# Fitting a nanobody to a RelE/ParE family toxin

A tyrosine, able both to pack and to hydrogen-bond, sat on a helix at the binding site of our target, a bacterial RelE/ParE family toxin from a type II toxin-antitoxin system. It shared the site with hydrophobic and acidic neighbours.

Target sequence: MRERRVVFAPEAAEDLVGLYDWIAQQASPSVAMAYLERVEAFCLRLRIGSERGHLRADIRPGLRIIGFERRLTIAFVVGEDAVTILRVFAAGRNWEQSL

Starting nanobody: QLQLVESGGGLVQAGGSLRLSCTASGRPFTIGWFRQGPGKEREFVARIIWVFGITYYADSVKGRFTISRDNAKNTLYLQMNSLKSEDTAVYYCAAELGSGSDNPEDYDSWGKGTRVTVSS

Here is the predicted structure of the unmutated complex.
């Protein structure tokens, strides 16, 4: 069983901050924090069994996408020692053009 | 508003190390360190997005300072190595429940500060 580090690219970090701000504005900071904690936990599970989701090599070599609670699309790549989270998109976004 | 309590400041010789701590009364989204040197405005040092452990550093401290946190203790740390006289300042812990930034005006919770003096 191969274990990999989970690393967030700068663009993914910006996506997560934006997601936090949006939820905090729509509901509250505490709701936003709880949601983001679940997102983190989900991403960290990619540490083991990293080759999940749907391979989208048609968009970008090695690109994988996986859904979270039917609300987010998480784009990532699996390297030798790390899983890199590239972007985190809200559901219904036309995310393919942003990759 | 979070209560933030800093500790670990003191007098240290140039080239030395100190570790600052900041205990928070609750969990922030963004928390970090700012400092104010003599006759200067408060400036950004480092911050961390607590949930993801994503860190940001001022250029002047990259490679010398390390920010980290301990989830179990709700405690933020700043490990300061290779200290220089220009690092002499009062160091403040600051937190925000919104997205943080390098701008101190975006932070709504502040500690009282801990003094770091670097002697040559």
């Amino acid at each position: 069983m191969r274990e990999r580090r989970v690393v967030f690219a700068p663009e993914a970090a910006e996506d997560l901050v934006g997601l936090y701000d949006w939820i905090a504005q729509q509901a509250s900071p505490s709701v936003a924090m709880a949601y983001l904690e679940r997102v983190e936990a989900f991403c960290l599970r990619l540490r083991i069994g990293s080759e999940r989701g749907h391979l989208r090599a048609d968009i970008r070599p090695g690109l994988r996408i996986i859904g979270f609670e039917r609300r987010l699309t998480i784009a990532f790549v699996v390297g030798e020692d790390a899983v890199t989270i590239l972007r985190v998109f809200a559901a219904g976004r036309n995310w393919e053009q942003s990759l | 508003q979070l209560q933030l309590v800093e500790s670990g400041g003191g007098l240290v010789q140039a080239g030395g190390s100190l570790r600052l701590s900041c205990t928070a009364s609750g969990r922030p989204f963004t928390i970090g360190w700012f400092r104010q040197g003599p006759g200067k405005e408060r400036e950004f040092v480092a911050r961390i997005i607590w949930v993801f452990g994503i860190t940001y550093y001022a250029d002047s401290v990259k490679g010398r300072f390390t920010i980290s946190r301990d989830n179990a203790k709700n405690t933020l740390y700043l490990q300061m190595n290779s200290l220089k006289s220009e690092d002499t300042a009062v160091y403040y812990c600051a937190a925000e429940l919104g997205s943080g930034s390098d701008n101190p005006e975006d932070y709504d919770s502040w500690g009282k500060g801990t003094r770091v003096t670097v002697s040559s």

In the starting complex, binder F29 lay against that tyrosine, target Y20. Binder V51, F52 and I54 covered more of the site, while binder R27 formed a salt bridge with target E37. Numbering runs sequentially along each chain, without an antibody scheme.

A script chose replacements and applied them to the baseline, the best design so far. Every structure and every change in binding here was computed, not measured.

## The hydrophobic patch and its rim

The first mutant was F29D/I54W. Binder F29 had rested on target V17, Y20 and M33, and binder I54 on target F8 and A13. The mutant underperformed badly in silico, with no reliable pose. A charge amid hydrophobic residues, an oversized tryptophan or both may have been responsible.

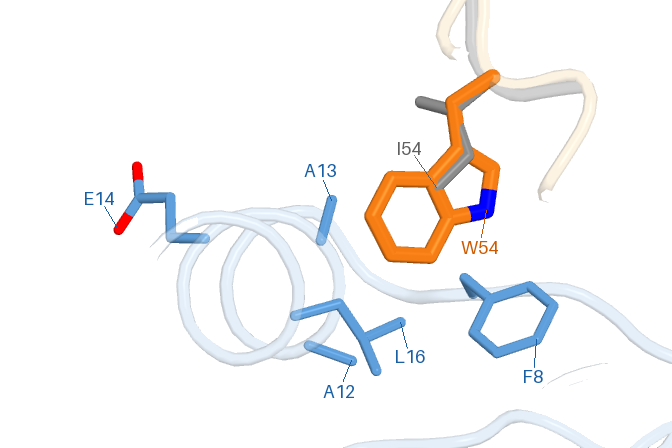
I54W laid onto the earlier pose near target F8, A13 and L16, with the old side chain gray, the new one orange and target residues blue. Only one of the repeated predictions is pictured each time, with dashes for its possible hydrogen bonds; the text counts only contacts that most of the models share.

F52Y/S99L changed a ring lying against target F8, L16, L36 and E40, and a serine hydrogen-bonded to target D21. By the model, binding became far less likely. No convincing complex emerged, perhaps because the pair buried one hydroxyl and removed another that had a partner.

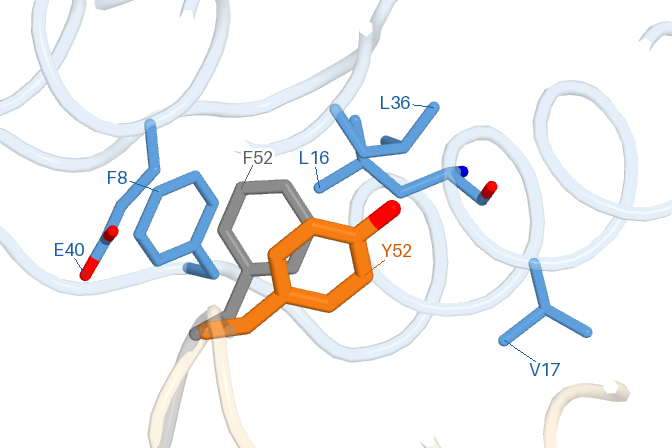
F52Y laid onto the earlier pose among target F8, L16, L36 and E40.

## In and around the third binding loop

E96R/N103R altered binder residues that had no lasting contact with the target. It outperformed the starting design in silico and became the baseline. Neither arginine made a steady contact either, so contacts did not explain the gain. Added positive charge may have suited the acidic site from a distance.

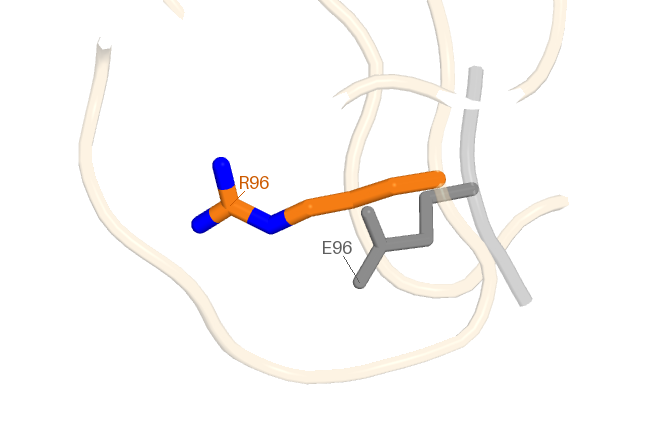
E96R, with no target residue near enough to be drawn.

Next came I31M/L97D. Binder I31 had no regular target partner, while binder L97 made a backbone hydrogen bond to target Y20. The pair was predicted to stabilize the complex and joined E96R/N103R in the baseline. The new aspartate both hydrogen-bonded to Y20 and packed against it, a plausible source of the gain, although binder M31 could have helped without steadily touching the target.

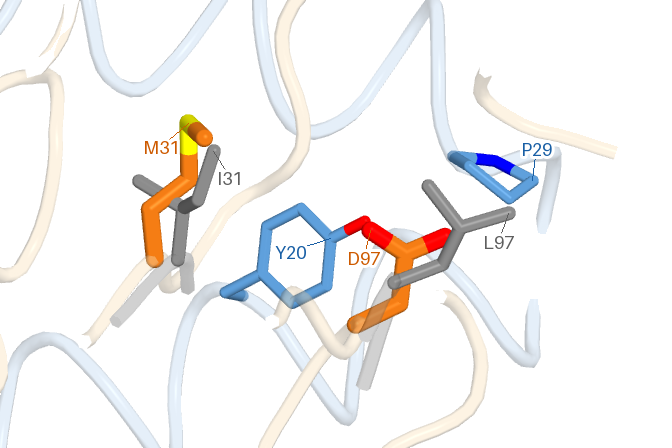
L97D and I31M with target Y20 and P29.

## The aromatic pair and the tyrosine's neighbours

F29W/F52Y enlarged both binder rings: F29 on target V17, Y20 and M33, and F52 in a pocket of target F8, L16, L36, V39 and E40. The model made this mutant much less likely to bind. It could not be placed with confidence, suggesting that at least one site disliked extra bulk or polarity.

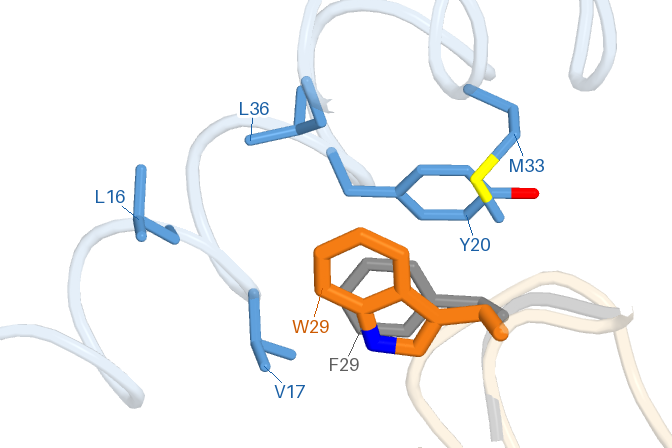
F29W beside target V17, Y20 and M33.

D97Q/G98R replaced the aspartate on target Y20 and a glycine that grazed target V17, Y20 and D21. It underperformed in silico. Binder Q97 made only a backbone hydrogen bond to Y20, and the arginine merely brushed Y20 and D21. Losing the aspartate's fit was a likely cost.

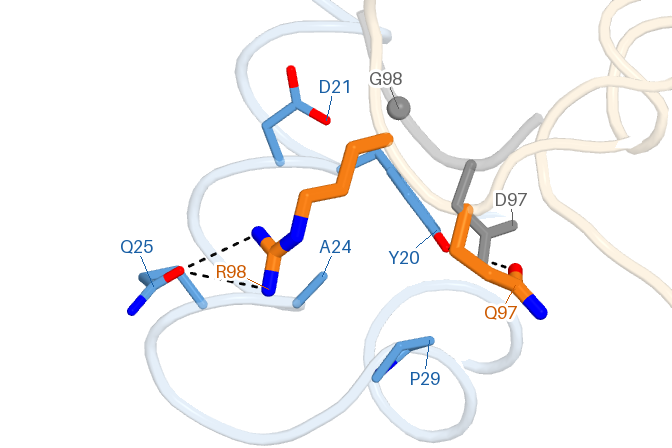
D97Q and G98R near target Y20, D21 and P29.

D97N/D106E turned that same Y20-bound aspartate into an amide and lengthened a binder residue with no steady target contact. Predicted binding fell sharply. Binder N97 hardly touched Y20, and binder E106 stayed uninvolved. Matching aspartate's shape was apparently insufficient, though an indirect effect of D106E remained possible.

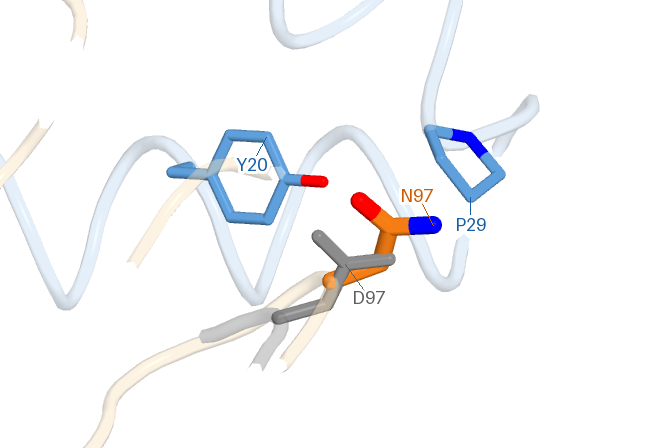
D97N with target Y20 and P29.

F29L/F52M put nonaromatic side chains in place of the ring beside target Y20 and the ring in the pocket. This was predicted to destabilize the complex greatly. The leucine lost target M33, and the methionine kept only target F8 and L16. Hydrophobic character alone seemed a poor substitute for the rings' reach.

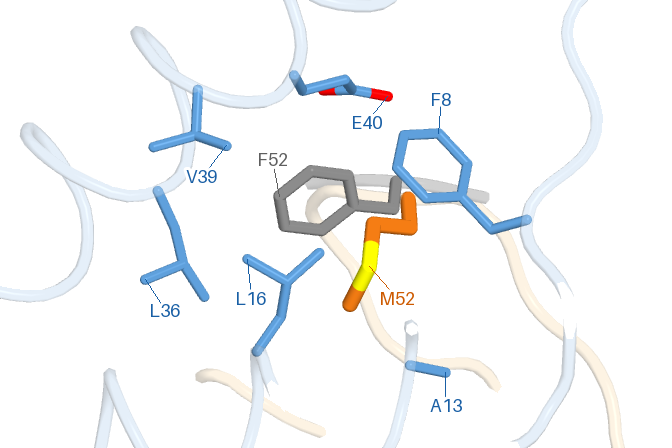
F52M among target F8, L16, L36, V39 and E40.

In F29L/G98S, the old ring had covered target V17, Y20 and M33, and the glycine had skimmed target V17, Y20 and D21. The mutant fell far below the baseline in silico. The leucine held only Y20 and the serine just grazed D21, so lost hydrophobic packing probably contributed.

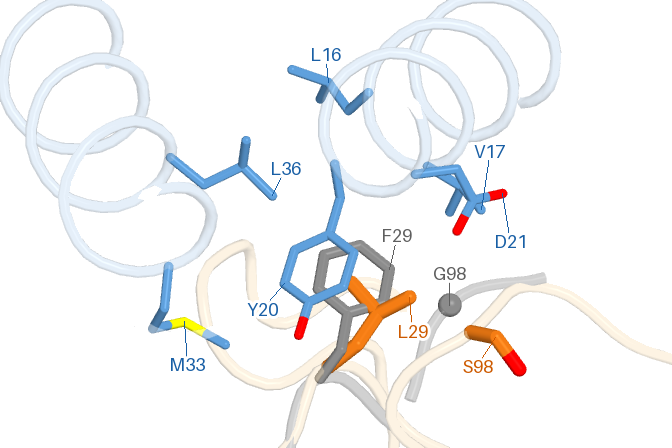
F29L and G98S near target V17, Y20, D21 and M33.

F52I/I54A shrank the binder's pocket residue and its neighbour on target F8 and A13. Binding was far less likely, by the model. The new isoleucine gained target A13 but lost L36 and V39, the alanine scarcely reached A13, and binder V51 lost target M33. The smaller pair likely left the patch underfilled.

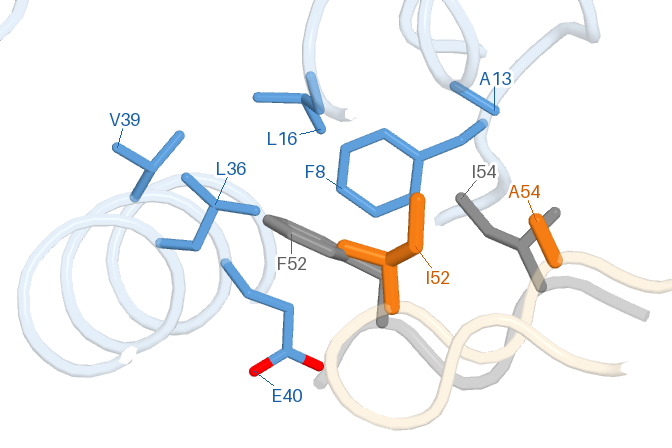
F52I and I54A with target F8, A13, L16 and L36.

F29L/F52P again exchanged the rings beside target Y20 and in the pocket. It underperformed the baseline in silico. The leucine kept F29's partners this time, while the proline touched target F8, A13 and L16. Binder V51 lost target E37 and binder I54 lost target F8, but binder R69 gained a salt bridge to target E40, which may have softened the cost.

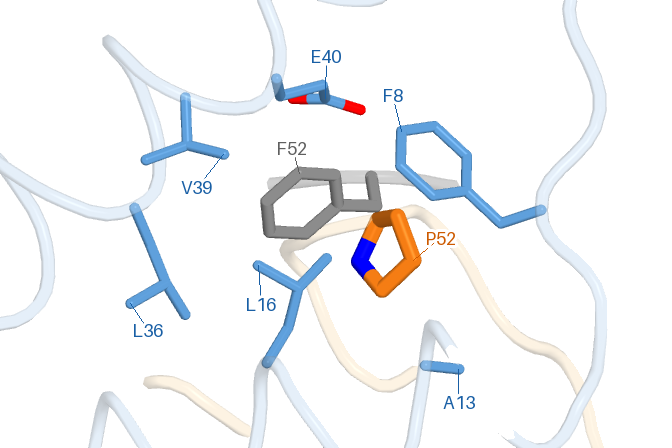
F52P among target F8, A13, L16 and L36.

F29L/G98R changed the ring on target V17, Y20 and M33 along with the lightly touching glycine. A large destabilization was predicted. The leucine retained only Y20, and the arginine skimmed target D21 without forming a salt bridge, apparently offering little in return for the lost packing.

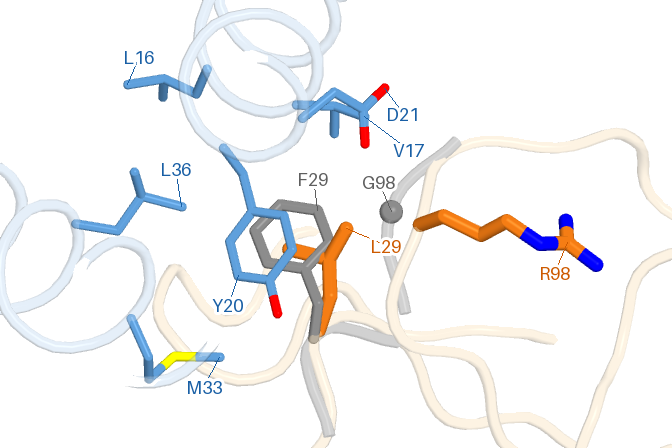
F29L and G98R beside target V17, Y20, D21 and M33.

## Across the pocket and the polar edge

Before Y56K/S99L, binder Y56 had brushed target A13 and binder S99 had hydrogen-bonded to target D21. The mutant was much less likely to bind, by the model, and lacked a dependable pose. Leucine could not supply serine's hydroxyl, one possible cause, but the lysine may also have mattered.

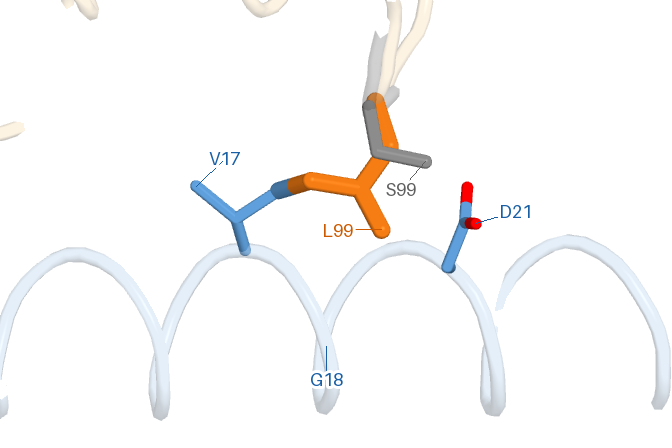
S99L near target V17, G18 and D21.

F52A/G98V cut the pocket ring back to a methyl group and put a branched side chain on the glycine near target V17, Y20 and D21. It underperformed severely in silico. With no trustworthy pose, an emptied pocket and a strained loop were only reasonable guesses.

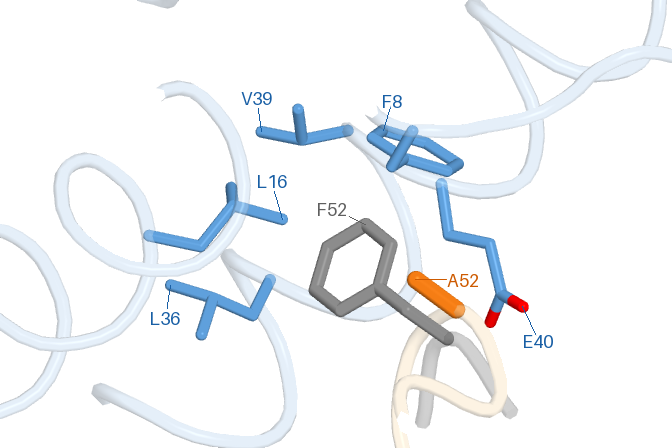
F52A with target F8, L16, L36, V39 and E40.

I54L/S99T made conservative replacements opposite target F8 and A13, and opposite target D21. The complex was predicted to be far less stable. Both positions kept their partners, the threonine added target V17, and binder R69 bridged to target E40. However, the backbone hydrogen bond to D21 vanished, as did the bond between binder D97 and target Y20, suggesting a shifted loop.

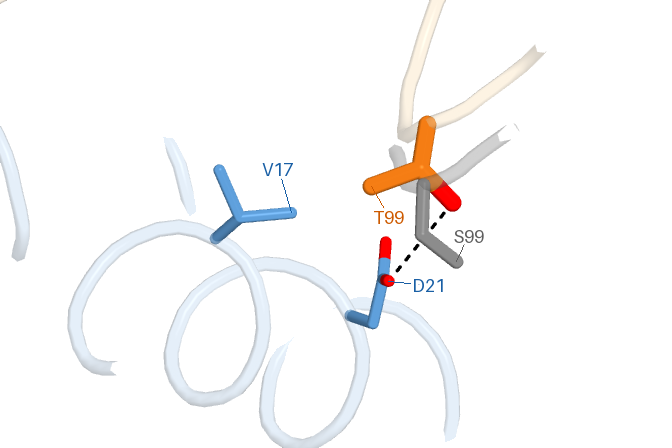
S99T beside target V17 and D21.

D97L/R103N restored starting residues at the position bound to target Y20 and at one without steady contact. By the model, this made binding far less likely. The leucine returned to just a backbone hydrogen bond with Y20, and the asparagine found no partner. The lost packing, the lost arginine or both could have been to blame.

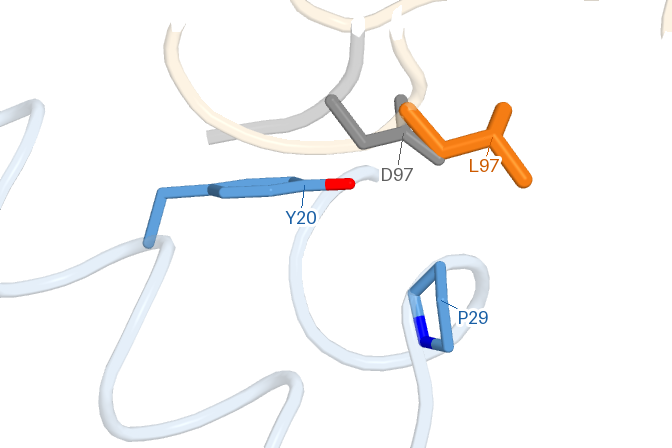
D97L with target Y20 and P29.

D97L/G98R paired the same reversion with a replacement of the glycine grazing target V17, Y20 and D21. It underperformed in silico. The leucine made only the backbone bond to Y20, and the new arginine touched lightly. A salt bridge from binder R69 to target E40 appeared, but seemingly could not compensate.

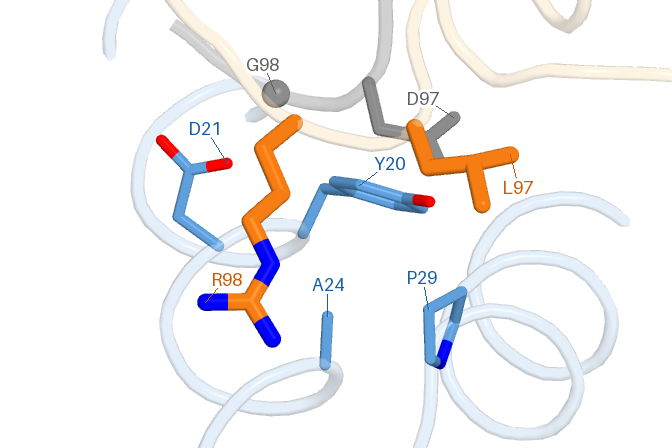
D97L and G98R near target Y20, D21 and P29.

I54L/Y56D changed the isoleucine on target F8 and A13 and the tyrosine skimming A13. The model predicted strong destabilization. The leucine kept the same partners and the aspartate had none, too small a difference to explain the result. Altered loop shape or negative charge near an acidic target may have contributed.

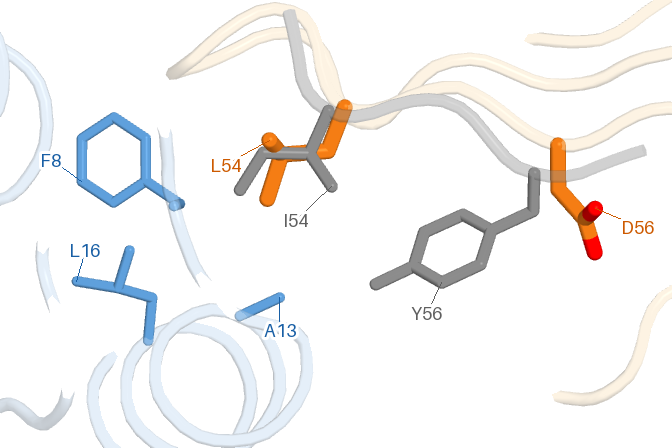
I54L and Y56D with target F8, A13 and L16.

I49L/D97L replaced an isoleucine just touching target V17 and the aspartate bound to target Y20. This mutant was less likely to bind, by the model. Binder L49 still grazed V17, while binder L97 again offered only a backbone bond, making it the likelier cause.

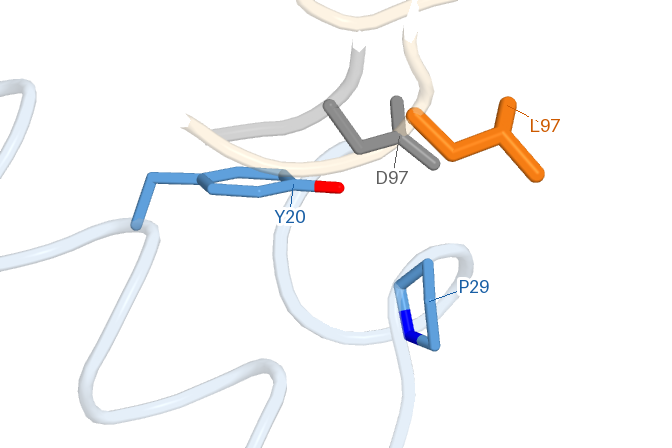
D97L beside target Y20 and P29.

## The whole interface

The best design was I31M/E96R/L97D/N103R, which far outperformed the starting nanobody in silico. Its interface was predicted with moderate confidence, and binder R27 now rested on target M33 instead of pairing with target E37.

Final nanobody: QLQLVESGGGLVQAGGSLRLSCTASGRPFTMGWFRQGPGKEREFVARIIWVFGITYYADSVKGRFTISRDNAKNTLYLQMNSLKSEDTAVYYCAARDGSGSDRPEDYDSWGKGTRVTVSS

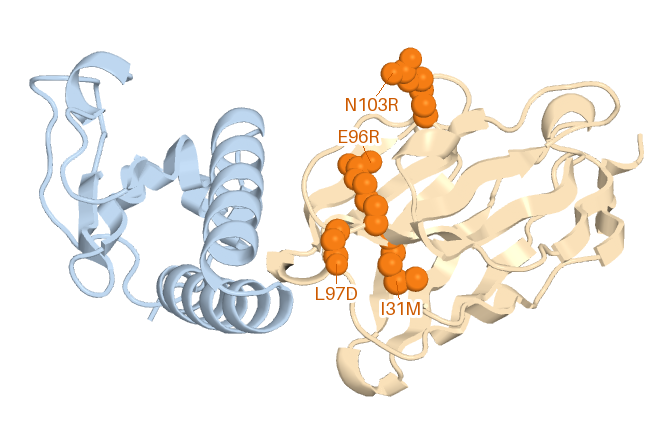
The final complex, with the target pale blue, the binder pale orange and side chains that differ from the start as orange spheres.

The predictions favored a closely fitted hydrophobic centre: phenylalanine at binder position 29 against target V17, Y20 and M33, and another at 52 against target F8, L16, L36, V39 and E40, flanked by binder V51 and I54. At the edge they favored short polar side chains, with binder D97 bonding to target Y20 and binder S99 to target D21, and glycine between them. Arginines at binder positions 96 and 103 helped as a pair, possibly through charge.

Replacements always came in pairs, so each single-position preference remained an inference. On that evidence, the things to avoid were resizing either phenylalanine or making it polar, trading binder Y56 for a charged residue, and disturbing binder I54 or the D97 to S99 stretch, even with close chemical relatives.